The target was the antitoxin VbhA domain-containing protein from Mycobacteriales.

Target sequence: MPGFVVEFNRRTRERRVREFDDPGDAMRMRLQLESERVDGDIEIAALTSKSLETLQRTHSRYFTGKELTAI

Starting nanobody, numbered sequentially: EVQLLESGGGEVQPGGSLRLSCAASGFTFSGYLMSWYRQAPGKQREWVSVINKKGSAGYAESVKGRFTISRDNAKNTLYLQMSSLRAEDTAVYYCAKEGYREEPISPDYWGQGTLVTVKP

The predicted pose of the binder on its target:
């Protein structure tokens, strides 16, 4: 099952989503990003989901704004 | 130069516990993600757990709830507390220093490993 890392700005609602075939890669990326985070408005989540479509339904608050970085 | 020296491996019965240690030197230990990986005979090396410089931890599903990663930055030491051990946990366990800002993040340096054997 894929892993996803979501960086979500609570103030602007902008987001960046990365998909990984291995959930372990997602977890390591999340922890790296958390350790470097200085902006308190940035939320970082590592999530396991069958697909991005499913993730958009189960975690819709991350998808109310704009995707910042082309995949 | 970076050195990672694992210890604490051994033979244990199912349901038992072990604590692994990894003594680190040659780099600023407190500044990096540190991980445990394992490799069972005939299998690919797999990620087990990771801890960041702030102490936040992540686990593979197969070990979640049974293993606890921790670090002591004053002693430059990484730990893995293993409990409720099962035969499928038998493997050589490796301490790893994760690389910086790679995608996906992967280890720069490995220890030589410590063998954990859970008797059937």
């Amino acid at each position: 099952m894929p892993g996803f890392v979501v960086e979500f700005n609570r103030r602007t609602r902008e987001r960046r989503v990365r998909e990984f075939d291995d959930p372990g890669d997602a977890m390591r990326m999340r922890l790296q990003l958390e350790s470097e985070r200085v902006d308190g408005d940035i939320e970082i989540a590592a999530l396991t989901s069958k697909s991005l479509e499913t993730l958009q339904r189960t975690h819709s608050r991350y998808f109310t704004g704009k995707e910042l970085t082309a995949i | 130069e970076v050195q990672l020296l694992e210890s604490g491996g051994g033979e244990v019965q199912p349901g038992g516990s072990l604590r692994l240690s990894c003594a680190a030197s040659g780099f600023t230990f407190s500044g990096y993600l540190m991980s445990w990986y394992r490799q069972a005979p005939g299998k690919q090396r797999e990620w087990v757990s990771v801890i960041n410089k702030k102490g936040s931890a992540g686990y593979a599903e197969s070990v979640k709830g049974r293993f606890t990663i921790s670090r002591d930055n004053a002693k430059n030491t990484l730990y893995l507390q293993m409990s409720s051990l099962r035969a499928e946990d038998t493997a050589v366990y490796y301490c790893a220093k994760e690389g910086y800002r790679e995608e996906p993040i992967s280890p720069d340096y490995w220890g030589q490993g410590t063998l954990v054997t859970v008797k059937p």

All structures and binding outcomes here were computed from models of the complex, not measured.

The first candidate changed Ile105 to Pro in the nanobody's CDR3, and predicted binding was stronger. Like isoleucine, proline lay against the target's Arg28, Met29 and Gln32 and hydrogen bonded to Arg28 through its backbone. Nearby, binder Tyr100 lost a hydrogen bond to target Glu36. The contacts did not explain the gain, though proline's ring may have stiffened the loop in a useful shape. This candidate became the incumbent.

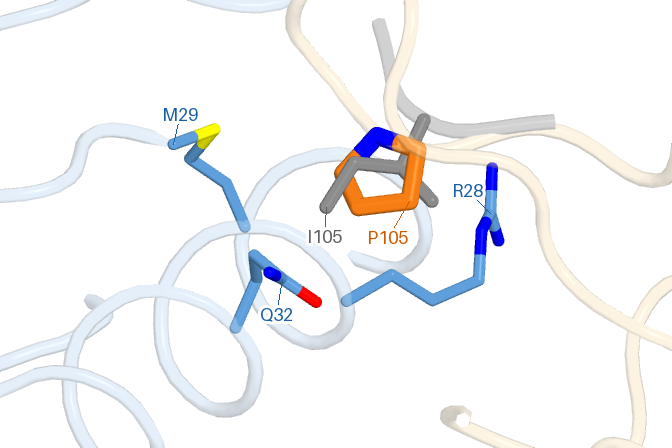
Ile105 to Pro, with the old side chain in gray, the new one in orange and the target's Arg28, Met29 and Gln32 in blue. In every panel, a dashed line is a polar contact in that particular model; the text counts only contacts that most of the models share.

Ser56 to Glu and Ala57 to Thr came together in CDR2, with a positive predicted effect. Position 57 only grazed target Leu31 before and after, while Glu56 put a negative charge near the target's Glu34, normally an unfavorable pairing. The benefit may have been indirect, since binder Tyr37 gained a hydrogen bond to target Arg28, and binder Lys54 gained one to the backbone of target Arg37. Neither substitution could be credited alone, and both were carried forward.

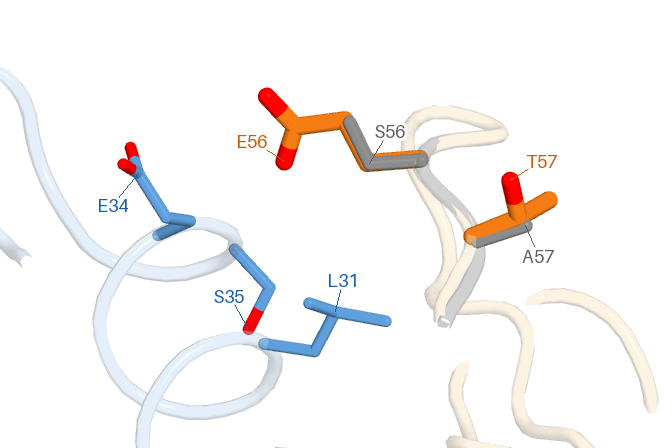
Ser56 to Glu and Ala57 to Thr beside the target's Leu31, Glu34 and Ser35.

Pairing Asn52 to Ser in CDR2 with Glu103 to Tyr in CDR3 gave a far poorer predicted binder than the incumbent. Asn52 had hydrogen bonded to the backbone of target Leu31 and rested against Leu31 and Ser35, whereas the shorter serine kept only the packing with Leu31. Tyr103 gave up a salt bridge to target Arg18, stayed against Met29, and reached the target's Leu33 and Glu36, hydrogen bonding to the latter. Binder Lys54 also lost its hold on target Ser35 and Arg37. Either substitution could have been responsible.

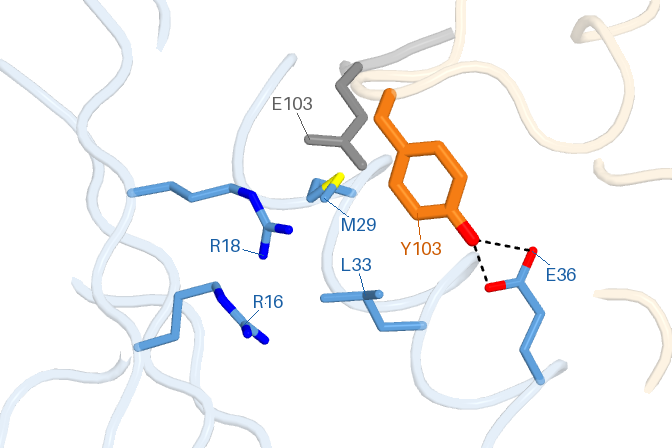
Glu103 to Tyr among the target's Arg16, Arg18, Met29, Leu33 and Glu36.

When Asn52 to Ser was combined with Glu103 to Asp, predicted binding was much weaker. Aspartate preserved the salt bridge to target Arg18, though not the contact with Met29. Serine again lacked the hydrogen bond to target Leu31, and binder Lys54 again lost its bond to target Arg37. The shared losses cast suspicion on Ser52, but it was never tested alone.

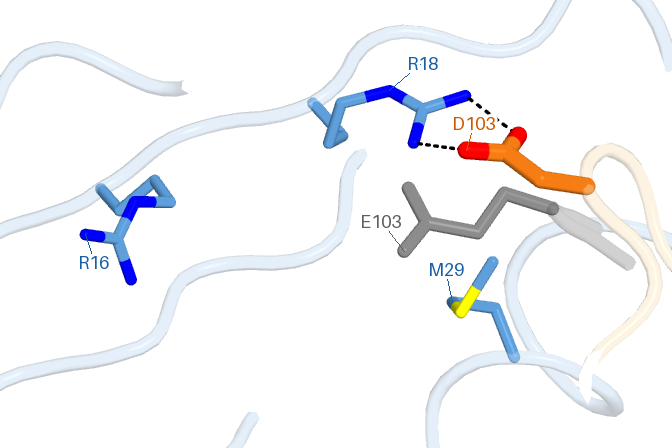
Glu103 to Asp near the target's Arg16, Arg18 and Met29.

In CDR1, Leu33 to Ala had a strongly negative predicted effect. The leucine had nestled against the target's Leu31 and Gln32, while alanine's methyl group made no lasting contact. In CDR3, Pro104 also came away from target Asp25, and Pro105 from target Gln32, suggesting that the leucine helped seat the neighboring loop.

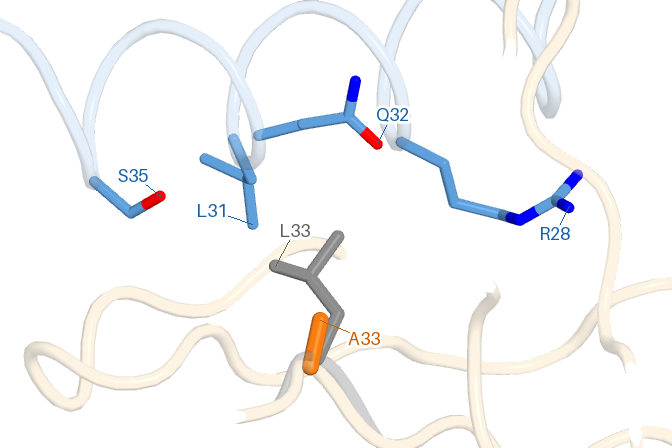
Binder Leu33 to Ala opposite the target's Arg28, Leu31, Gln32 and Ser35.

The candidate carrying Gly58 to Trp in CDR2 was a much poorer predicted binder. Glycine had only brushed the target's Met27 and Leu31, and with tryptophan the complex could not be modeled reliably. There may have been too little room for so large a ring.

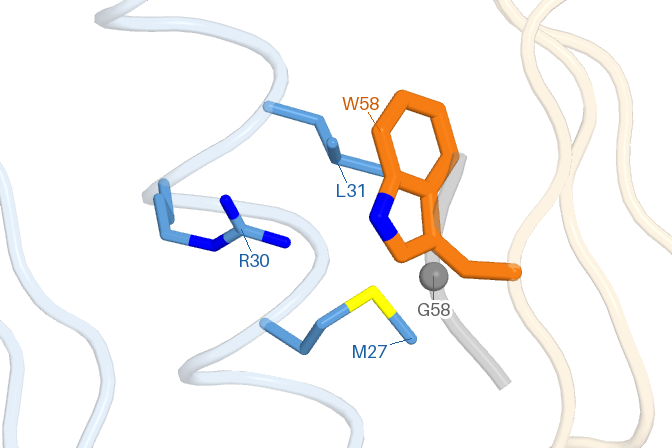
Gly58 to Trp by the target's Met27, Arg30 and Leu31.

Changing Pro104 to Arg in CDR3 made predicted binding stronger. Proline had touched the target's Phe20 and Asp25, and arginine retained only Phe20. Next door, binder Glu103 switched its salt bridge from target Arg18 to Arg16 and left Met29. Removing the proline may have let the loop settle more comfortably along the target's strand residues, although the contacts offered no clear reason. Arg104 joined the incumbent.

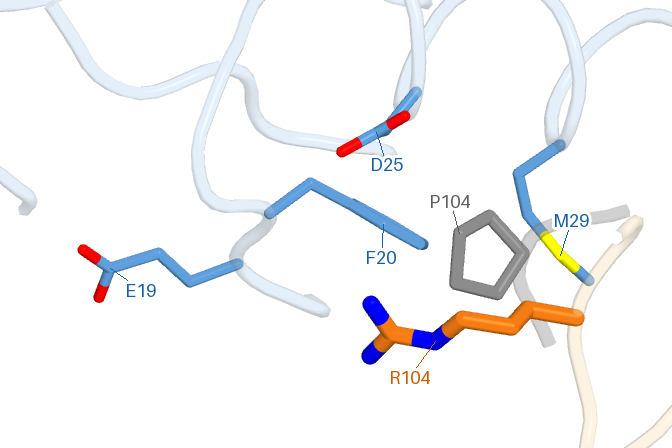
Pro104 to Arg with the target's Glu19, Phe20, Asp25 and Met29.

With Asn52 to Val, predicted binding was far weaker than for the new incumbent. No dependable binding arrangement emerged. Valine's branched, nonpolar side chain cannot reproduce asparagine's hydrogen bond to the backbone of target Leu31, a plausible cause of the drop.

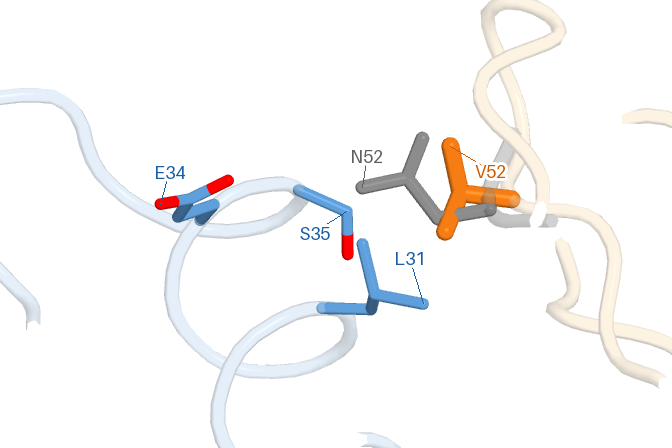
Asn52 to Val next to the target's Leu31, Glu34 and Ser35.

The predicted effect of Gly58 to Leu was sharply negative. Leucine did add packing against the target's Met27 and Arg28, and binder Lys53 and Arg101 made new polar contacts. However, binder Leu33 lost target Leu31, and in the framework, Tyr37 lost its hydrogen bond to target Arg28 and Trp47 parted from target Gly24. Together with the tryptophan result, this suggested that bulk at position 58 pushed the nanobody out of its preferred fit.

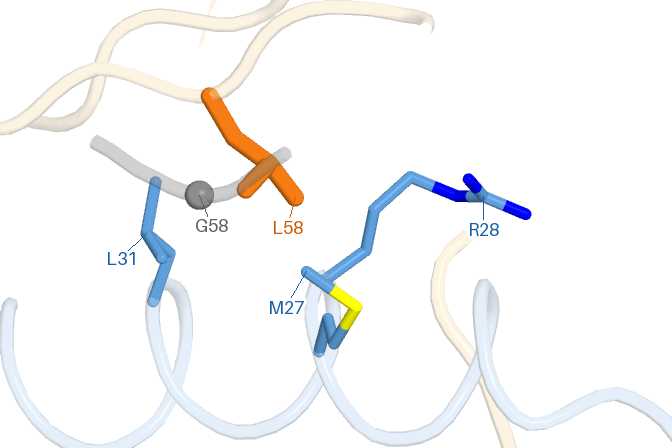
Gly58 to Leu alongside the target's Met27, Arg28 and Leu31.

Another candidate combined Leu33 to Phe in CDR1 with Glu98 to Gln in CDR3 and was a far poorer predicted binder. In the incumbent, binder Leu33 touched the target's Arg28, Leu31 and Gln32, while Glu98 lay against that arginine and formed a salt bridge with it. Neutral glutamine would forfeit the charge pairing, but the modeled complex was too uncertain to show what either new residue did.

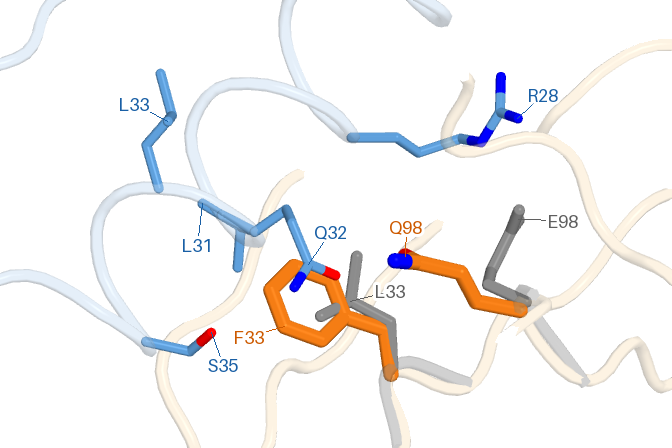
Binder Leu33 to Phe and Glu98 to Gln, overlaid on the incumbent's pose, with the target's Arg28, Leu31, Gln32, Leu33 and Ser35.

On its own, Leu33 to Phe left predicted binding much weaker. The nanobody again had no reliable placement, so phenylalanine was harmful even with Glu98 intact. Its broad, rigid ring probably fitted poorly where leucine had met the target's helix.

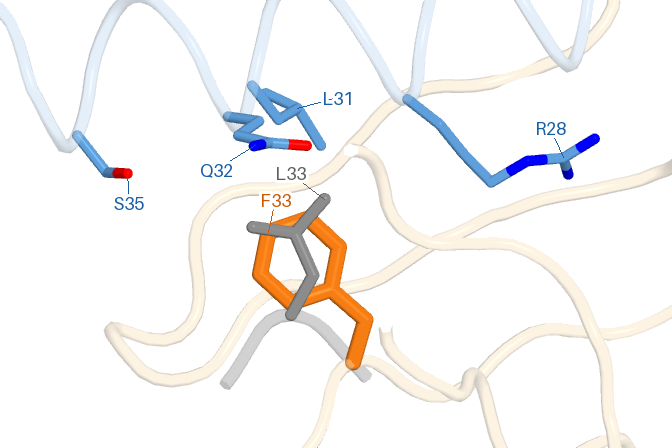
Binder Leu33 to Phe facing the target's Arg28, Leu31, Gln32 and Ser35.

At the same position, Leu33 to Glu had a large negative predicted effect. Glutamate touched target Gln32 and hydrogen bonded to its backbone, but no longer packed against Arg28 or Leu31. Binder Lys53 and Gly99 gained polar contacts, while Glu98, Arg104 and Pro105 lost packing with the target's Arg28, Phe20 and Gln32, respectively. The new polar interactions apparently could not replace a snug hydrophobic fit.

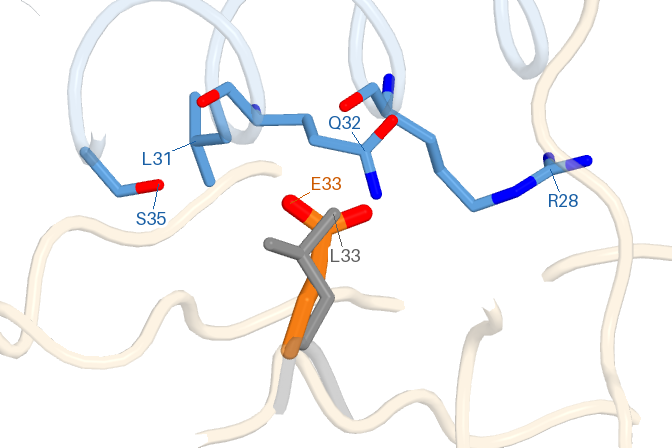
Binder Leu33 to Glu with the target's Arg28, Leu31, Gln32 and Ser35.

Back in CDR2, Asn52 to Ile produced a much poorer predicted binder. Its position on the target was uncertain, as it had been with valine. Extra nonpolar surface seemed no substitute for asparagine's amide and its bond to the backbone of target Leu31.

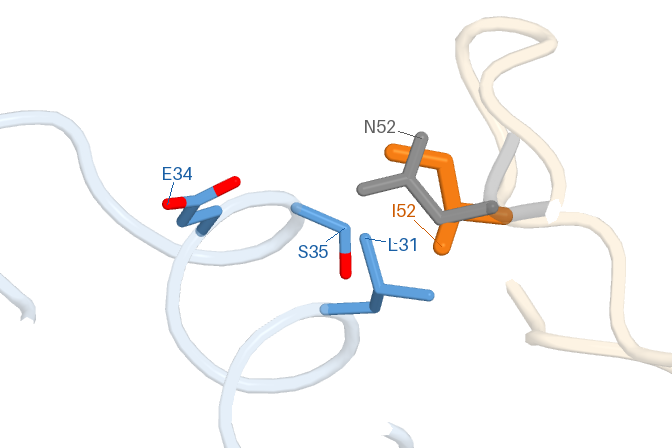
Asn52 to Ile near the target's Leu31, Glu34 and Ser35.

For Asn52 to Leu together with Glu103 to Asn, predicted binding was far weaker. The substitutions removed both the amide that bonded to target Leu31 and the charge that paired with target Arg16, and no trustworthy complex resulted. This matched the other changes at position 52, although the two effects could not be separated.

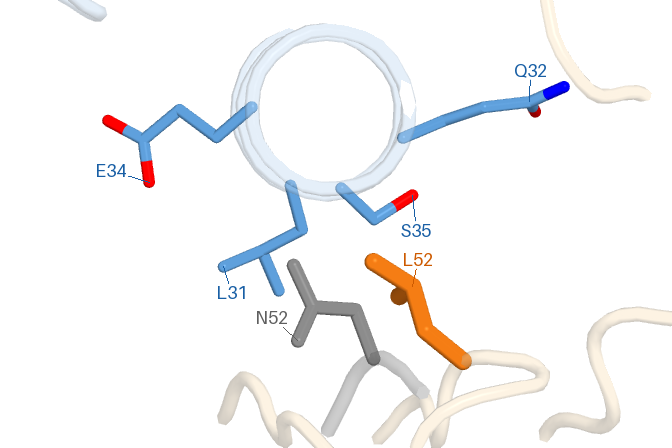
Asn52 to Leu beside the target's Leu31, Gln32, Glu34 and Ser35.

Val50 to Glu, also in CDR2, had a strongly negative predicted effect. Valine had sat against the target's Arg28 and Leu31, and the glutamate candidate found no convincing way to dock. Although an acid can pair with arginine, this spot probably needed a compact nonpolar group, and burying a charge there would be costly.

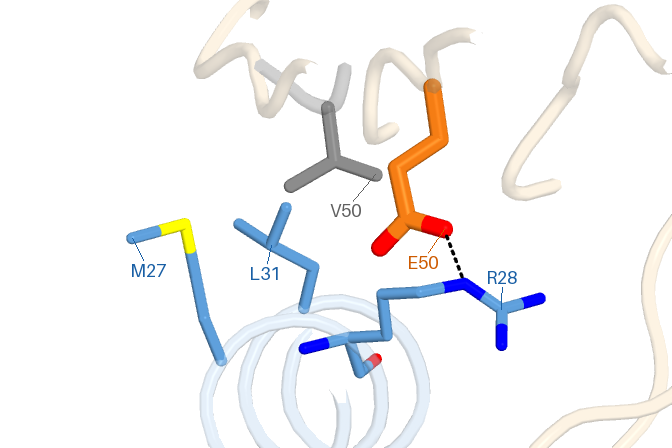
Val50 to Glu opposite the target's Met27, Arg28 and Leu31.

Changing Tyr100 to Trp in CDR3 left predicted binding essentially unchanged. The larger ring kept the contact with target Gln32 and added Met29, while binder Pro105 lost its contact with Gln32. The gain and loss may have canceled, and the incumbent kept its tyrosine.

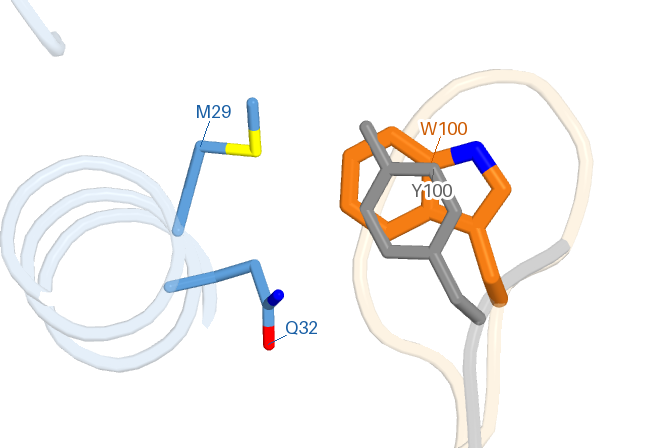
Tyr100 to Trp by the target's Met29 and Gln32.

The best design overall carried Ser56 to Glu, Ala57 to Thr, Pro104 to Arg and Ile105 to Pro. It was a far better predicted binder than the starting nanobody, and its interface was modeled with confidence.

Final sequence: EVQLLESGGGEVQPGGSLRLSCAASGFTFSGYLMSWYRQAPGKQREWVSVINKKGETGYAESVKGRFTISRDNAKNTLYLQMSSLRAEDTAVYYCAKEGYREERPSPDYWGQGTLVTVKP

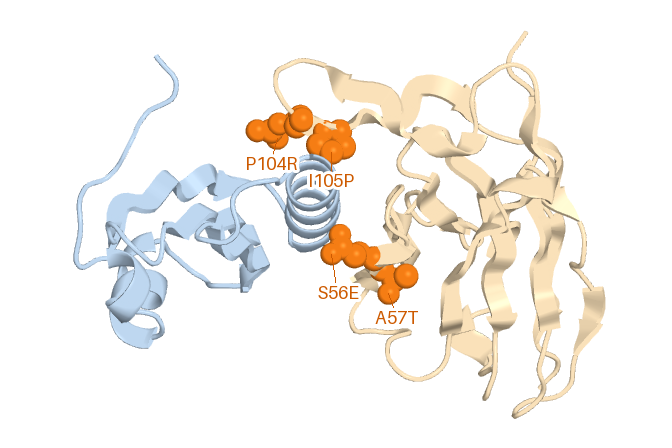
The whole final complex, with the target in pale blue, the binder in pale orange and the side chains that differ from the start as orange spheres.

The predictions favored a binder fitted closely to the target's helical face around Arg28, Leu31, Gln32 and Ser35. On the binder, that meant aliphatic side chains at Leu33 and Val50, an amide at Asn52 to bond with the target's backbone, and glycine at position 58. Target Arg28 was also met by the binder's aromatic Trp47, the hydrogen bond from Tyr37 and the negative charge of Glu98, though none of these was varied alone.

In CDR3, the models preferred proline at 105 against the helix and arginine at 104 against target Phe20, and they accepted either tyrosine or tryptophan at 100. Glu56 and Thr57 in CDR2 were favored as a pair. The changes to avoid were shrinking, enlarging or charging binder Leu33, making position 52 nonpolar, placing an acid at 50 and adding bulk at 58. Even where such changes created new contacts, predicted binding was much weaker.